# Fitting a nanobody to a helical patch of a Spiroplasmavirus-related protein

A lone tyrosine stands out among the leucines, isoleucines and methionines of this site, a patch of helices and loops on a Spiroplasmavirus-related protein.

The target sequence is: MKKQTKLYKQRLEYLVNVIHQCLPAKISLFMLRKAIKLYLNHNIIDISVMEEQHFKLLVEQVKNCMLNIESESEK

The starting nanobody is: EVQLVESGGGLVQTGGSLRLSCTASGSISRFLIMGWYRQVPGTQYELVAGIELQTLTNYEDSVKGRFTISRDNAKNTLYLQMNSLKPEDTGMYYCAGKSLSEPRRSWGQGTQVTVSS

This is the structural model for those sequences.
């Protein structure tokens, strides 16, 4: 229980900081953390039990998704 | 594979309003980023309004205060409320979303918005 809570918090903060670097600086960290928690919950993504390599992949996928808006434009 | 279908476009006079809808065949909560894009003939498309992480909204400067993006997860629908329409808002409007499970952005077929002077 507490071990999962500690790992969850560490991974959440890492993910929040990665995404924040992809967004305009004016976005509040508080609002971003809330939005990320909502996204993870809605998609049934539990970052507290994820294997380390899977978490690293998730972070890269989110980063690429947030940064890659213009480069995937085919129209 | 989530499909997106736009509706609500049409012909409207300057100063009028339209509400665009984008309905997904699956859950729109899967999309990390969703948005409305528009294309004027002979130009590249541009992001009009976006919603990221289901709650973080952003708007192109030319539409701020006139357009409102919103979503209804229960209906799997993304909306664009367009008020105080101008002729320069004329174009083909597309709903699009990007999820973690699909490397390419998903696009709808588009809905035409025409604003007459």

Every structure and binding effect here comes from a computer prediction, with nothing measured. Numbering runs sequentially along each chain instead of following an antibody scheme. Each trial mutates the current lead and is compared with it. We begin with the starting nanobody, which the calculation cannot place confidently on the target.

## The three binding loops

Trial 1 changes T to V at position 55 in CDR2, and predicted binding stays about the same. Replacing a hydroxyl with a methyl leaves the placement just as uncertain, and the mutation is not kept.

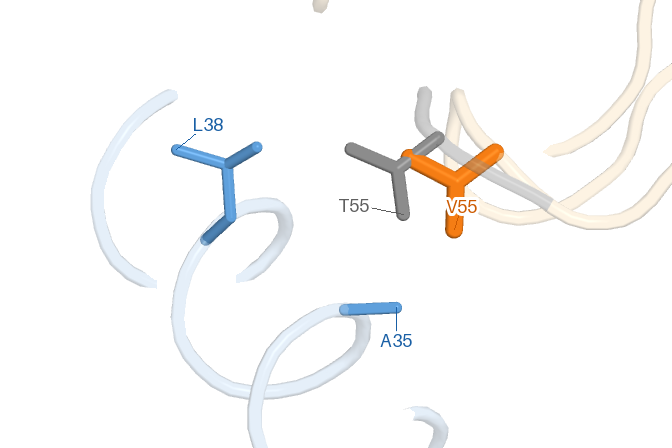
T to V at position 55 near target A35 and L38, with the old side chain gray, the new one orange and the target's residues blue. Only one of the repeated predictions is pictured each time, with dashes for its possible hydrogen bonds; only those that persist from model to model count as bonds in the text.

Trial 2, F to P at position 31 in CDR1, is predicted to bind worse. Neither version settles into a reliable pose, so contacts offer no explanation.

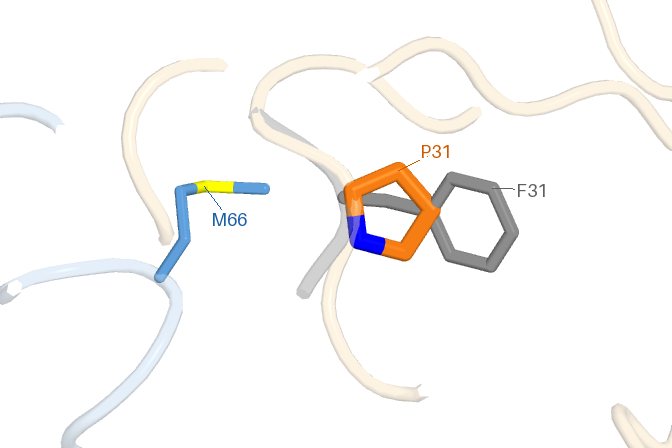
F to P at position 31 with target M66, the old binder overlaid on the new pose.

Trial 3 changes K to W at position 98 in CDR3, and the modelled interaction gets weaker. A bulky ring replaces a flexible, charged chain, but the binder still has no dependable placement.

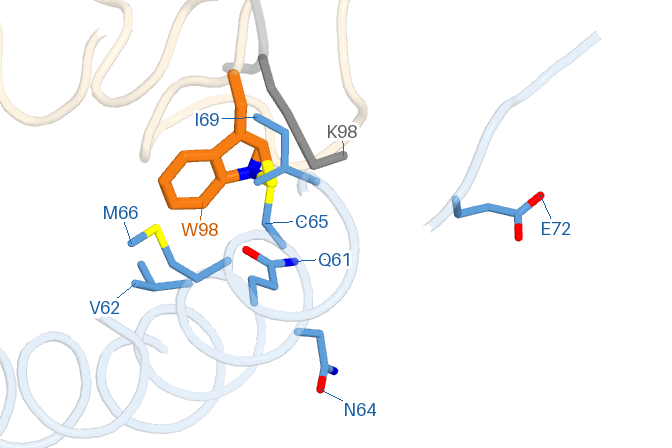
K to W at position 98 with target V62, C65, M66 and I69.

Trial 4 combines R to S at position 30, E to Y at position 52 and L to F at position 53. Predicted binding is far stronger, and this becomes the current lead. The binder now has a defined pose, with its F53 nestled among target I19, L32, A35, I36, Y39, V62 and M66. Its Y52 rests on target L23 and I69, while S30 makes no consistent contact. Aromatic rings plausibly suit this greasy surface better than the smaller leucine and charged glutamate, though no single mutation can take the credit.

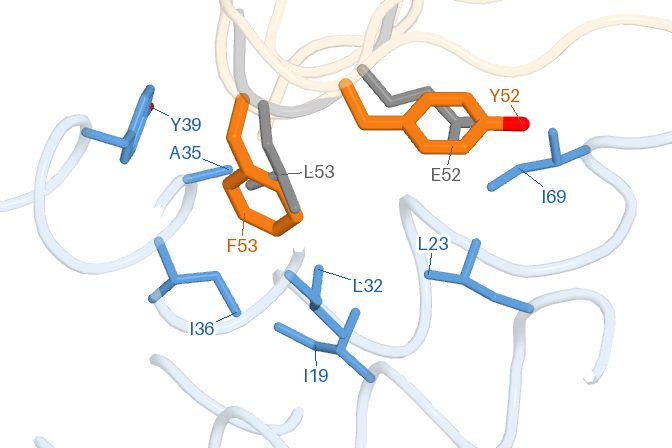
L to F at position 53 and E to Y at position 52, with target I19, L23, L32, A35, I36, Y39 and I69.

## CDR3 and the region around target C65

Trial 5 makes Y to K at position 52, N to S at position 58 and K to R at position 98. The calculation strongly disfavors the set. Binder position 52 trades target I69 for M66, and position 58 lets go of target I27. Where binder K98 hydrogen-bonds to the backbone of target C65 and L67, arginine keeps only the C65 bond. New hydrogen bonds form elsewhere, but placing a charge against hydrophobic residues may be costly.

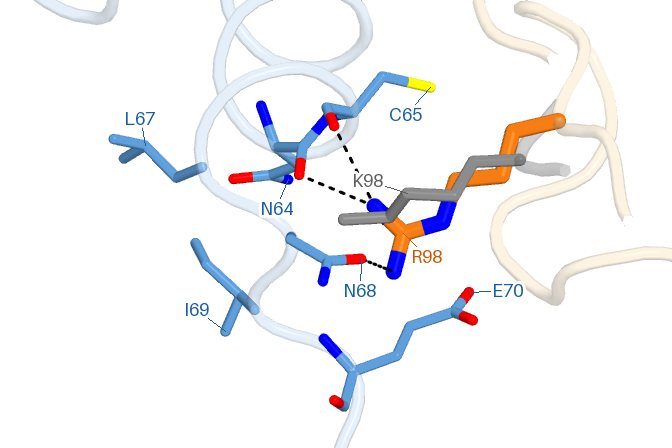
K to R at position 98 with target C65, L67 and N68.

Trial 6 tries K to W at position 98 on the current lead, and is predicted to bind far worse. The defined pose disappears. Tryptophan probably cannot reproduce the way lysine's slender chain lies on target C65 and offers its amine to the backbone.

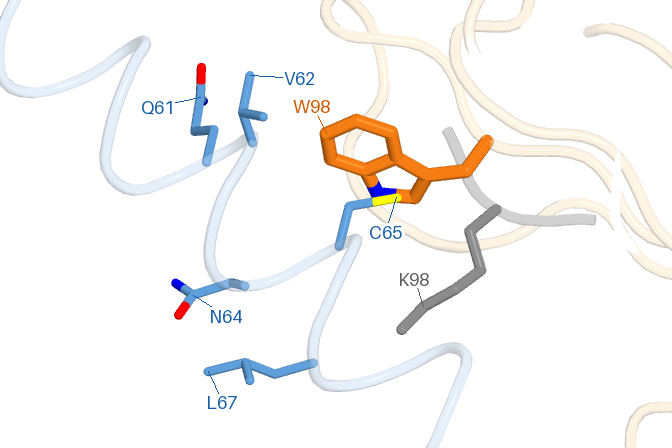
K to W at position 98 with target Q61, V62, C65 and L67.

In trial 7, R to N at position 105 in CDR3 is predicted to destabilize the complex. The arginine forms a salt bridge with target E72 and a hydrogen bond to the backbone of N68. Asparagine, shorter and neutral, gives up both and lies against target I69.

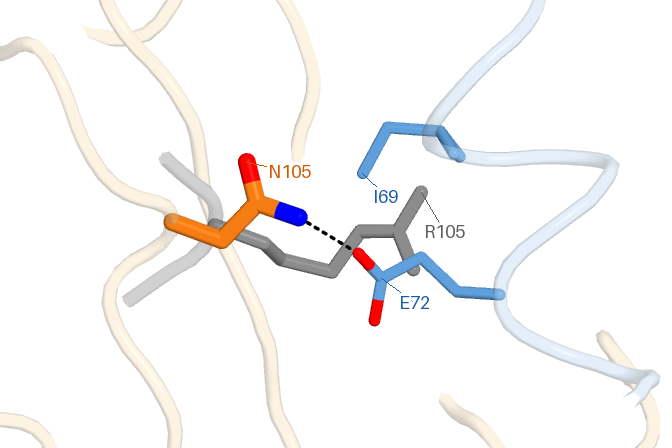
R to N at position 105 with target I69 and E72, the old binder overlaid on the new pose.

## CDR2 and CDR3 at the edges of the site

Trial 8 changes Q to I at position 54, L to F at position 56 and Y to N at position 59. The modelled interaction gets much weaker. Binder position 54 moves from target Y39 to L38, and position 56 leaves target M31 and L32 for I27. Target K26 loses both its hydrogen bond to the binder's backbone at position 59 and its salt bridge with binder D61. Any of these shifts could contribute.

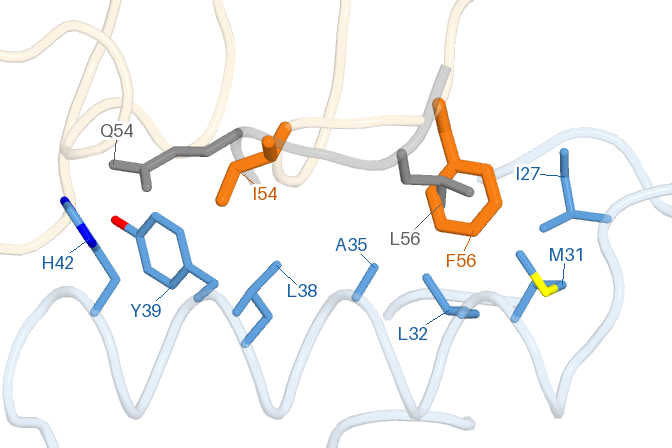
L to F at position 56 and Q to I at position 54, with target I27, M31, L32, L38 and Y39.

With trial 9, L to Y at position 100 in CDR3, predicted binding is weaker. The leucine sits on target Q61 and V62, whereas tyrosine touches L58 and Q61. Binder K98 also loses its hydrogen bonds to the target backbone, suggesting that the larger ring nudges the loop out of place.

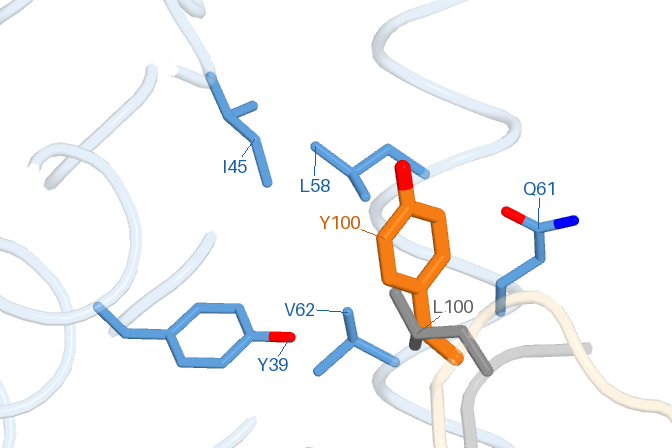
L to Y at position 100 with target L58, Q61 and V62.

## CDR1 and its neighboring loops

Trial 10 returns to F to P at position 31, which is predicted to bind better and becomes the current lead. The phenylalanine has no consistent partner, and proline only grazes target Y39. Next door, however, binder S30 gains a hydrogen bond to target N43 and another, through backbone, with Y39. Binder L100 also shifts onto target L58. Proline may help by shaping CDR1, a benefit that seems to need the established pose missing in trial 2.

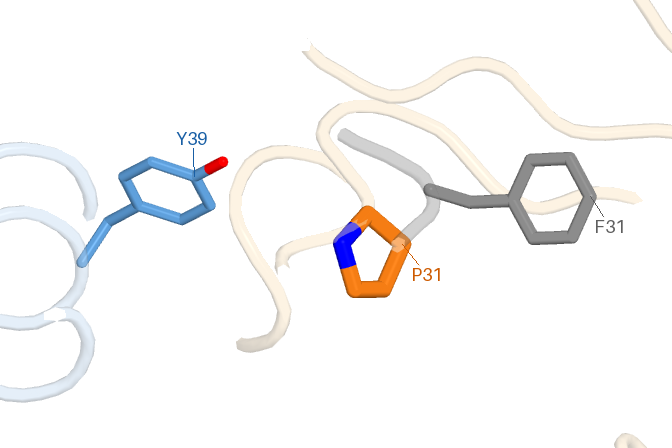
F to P at position 31 beside target Y39.

Trial 11 brings S to T at position 30, L to V at position 56 and R to N at position 105, and is predicted to bind much worse. Threonine loses the bond to target N43, valine exchanges target M31 and L32 for I27, and asparagine only brushes target N68 and E72. Binder F53 also loses target V62 and M66, so the damage may reach the hydrophobic center.

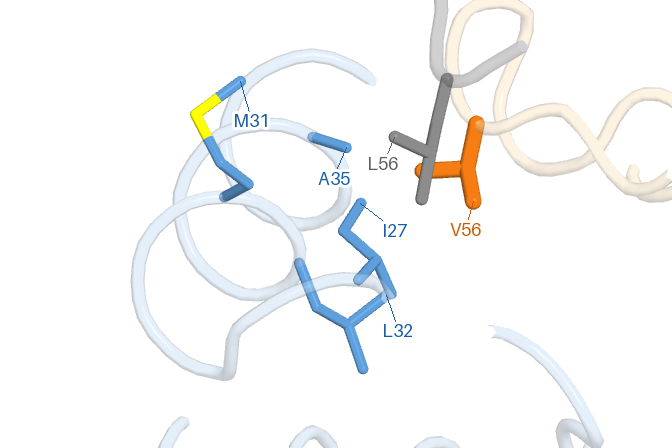
L to V at position 56 with target I27, M31, L32 and A35.

Trial 12 makes L to I at position 56, K to T at position 98 and L to A at position 100. Predicted binding is far weaker. The pose shifts, taking binder position 56 to target L23 and position 100 to target I45 and H54. Threonine lacks lysine's reach and makes no hydrogen bond to target C65. Shortening both CDR3 side chains may remove supports that keep the binder aligned.

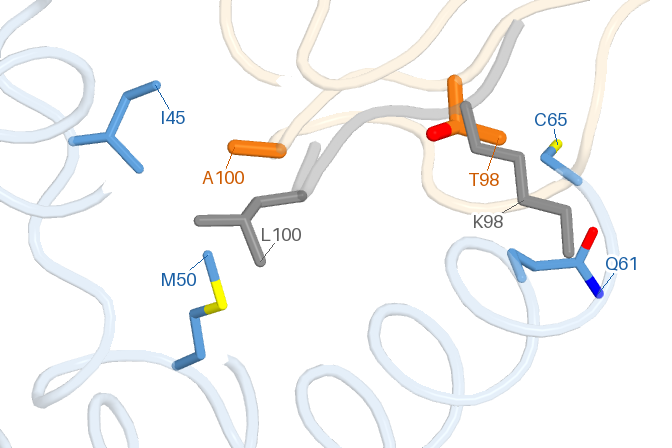
L to A at position 100 and K to T at position 98, with target I45, M50, Q61 and C65 and the old binder overlaid on the new pose.

## The hydrophobic center and its rim

Trial 13 combines Y to L at position 52, F to W at position 53 and R to N at position 105, and is heavily disfavored by the calculation. No reliable pose remains. Tryptophan may be too large for the hollow that binder F53 fills, and leucine may cover target L23 and I69 less well than tyrosine, but the effects cannot be separated.

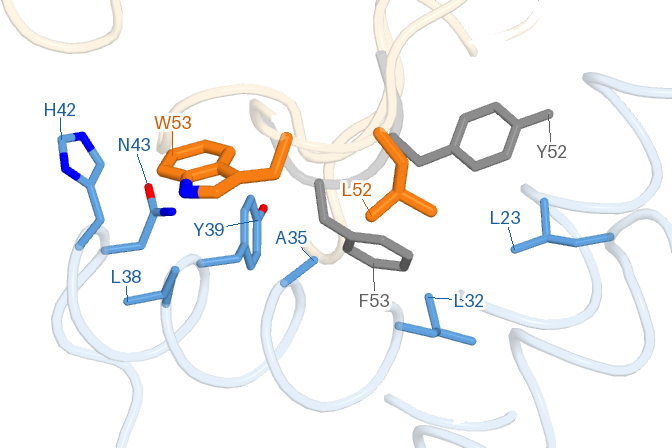
F to W at position 53 and Y to L at position 52, with target L23, L32, A35 and Y39.

Trial 14 changes L to I at position 32, I to V at position 33 and N to S at position 58. The modelled interaction weakens. Binder position 32 keeps target Y39, V62 and C65 and adds M66, while the smaller valine loses M66 and keeps I69. Serine still touches target I27. Such modest rearrangements do not identify a cause.

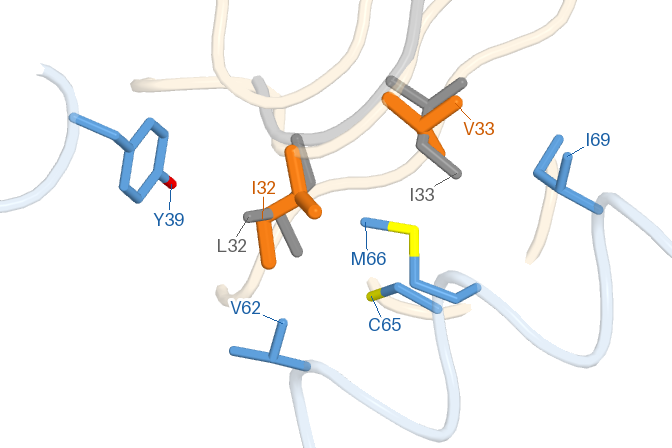
L to I at position 32 and I to V at position 33, with target Y39, V62, C65, M66 and I69.

Trial 15 revisits T to V at position 55 and is predicted to destabilize the complex greatly. Threonine only skims target A35 and L38, while valine packs against them, and binder W107 loses target E72. The contacts do not explain so large a drop, and added hydrophobic contact is evidently no guarantee of a better prediction.

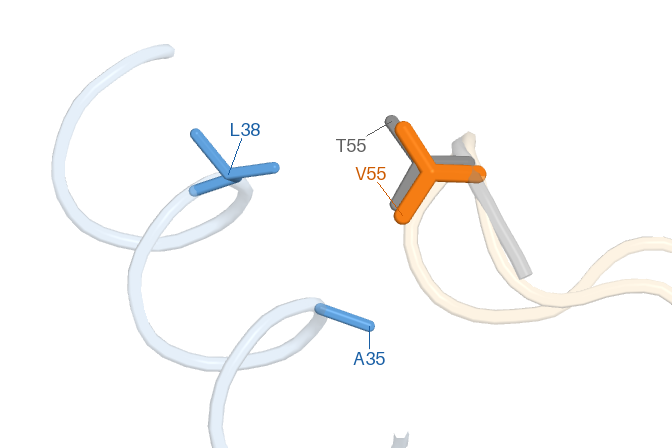
T to V at position 55 with target A35 and L38.

In trial 16, R to N at position 105 is tried alone on the current lead, and predicted binding is weaker. Asparagine hydrogen-bonds to target E72, but the salt bridge and the bond to the N68 backbone are gone. As in trial 7, arginine's length and charge appear to suit this spot better.

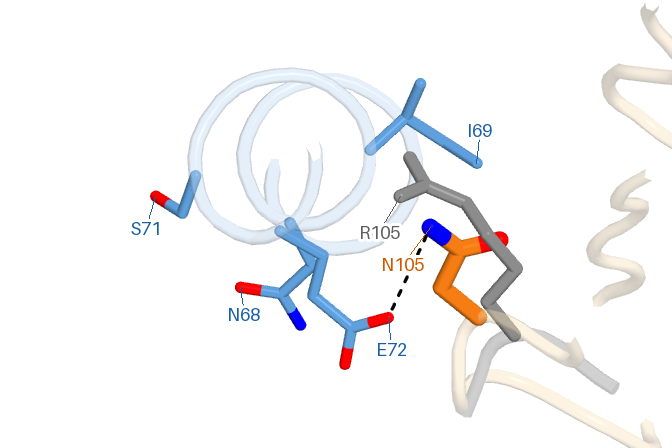
R to N at position 105 with target N68, I69 and E72.

## CDR1 between target Y39 and I69

Trial 17, P to S at position 31, is disfavored by the calculation. Both residues make only glancing contact with target Y39, but with serine, binder S30 loses its bond to target N43. That fits the idea that proline's rigid ring positions its neighbor.

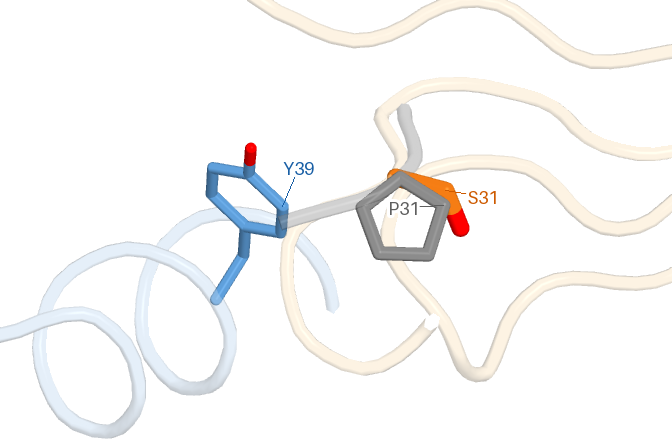
P to S at position 31 beside target Y39.

Trial 18 changes I to F at position 33, and the modelled interaction gets stronger, making this the current lead. Isoleucine touches target M66 and I69, while phenylalanine touches only I69. A broad ring may fit that surface more snugly, though the contacts alone do not account for the gain.

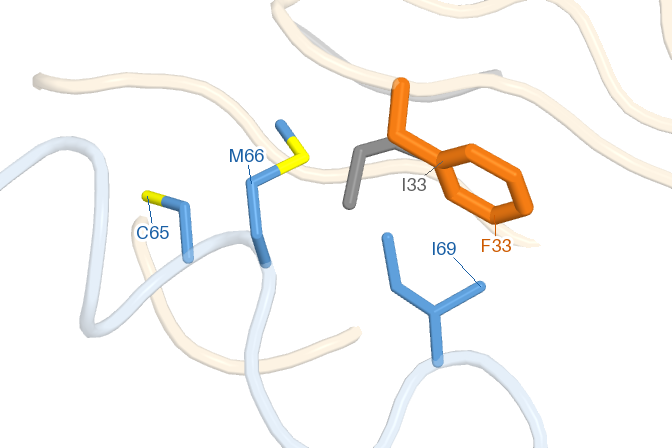
I to F at position 33 with target C65, M66 and I69.

## What this target wants

The best design overall comes from trial 18. It carries S30, P31, F33, Y52 and F53, and is predicted to bind far better than the start, with a confidently modelled interface.

Its sequence is: EVQLVESGGGLVQTGGSLRLSCTASGSISSPLFMGWYRQVPGTQYELVAGIYFQTLTNYEDSVKGRFTISRDNAKNTLYLQMNSLKPEDTGMYYCAGKSLSEPRRSWGQGTQVTVSS

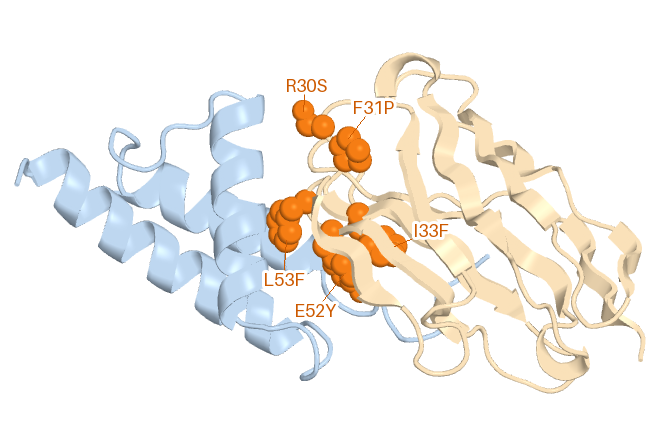
The final complex, with the target pale blue, the binder pale orange and side chains that differ from the start shown as orange spheres.

The predictions favor a hydrophobic, aromatic center. Binder F53 fills the hollow beside target Y39, Y52 covers target L23, M66 and I69, and F33 adds a ring against I69. Leucines at binder positions 32, 56 and 100 pack around it.

At the rim, they favor well-placed polar groups. Binder S30, apparently positioned by P31, bonds to target Y39 and N43, while D61 pairs with target K26. Long, positively charged side chains suit binder positions 98 and 105, reaching the target backbone at C65 and N68.

On the docked binder, the calculation disfavors serine at position 31, valine at 55, tryptophan at 98, tyrosine at 100 and asparagine at 105. Lysine or leucine at 52 and tryptophan at 53 also look risky, though they appear only alongside other mutations.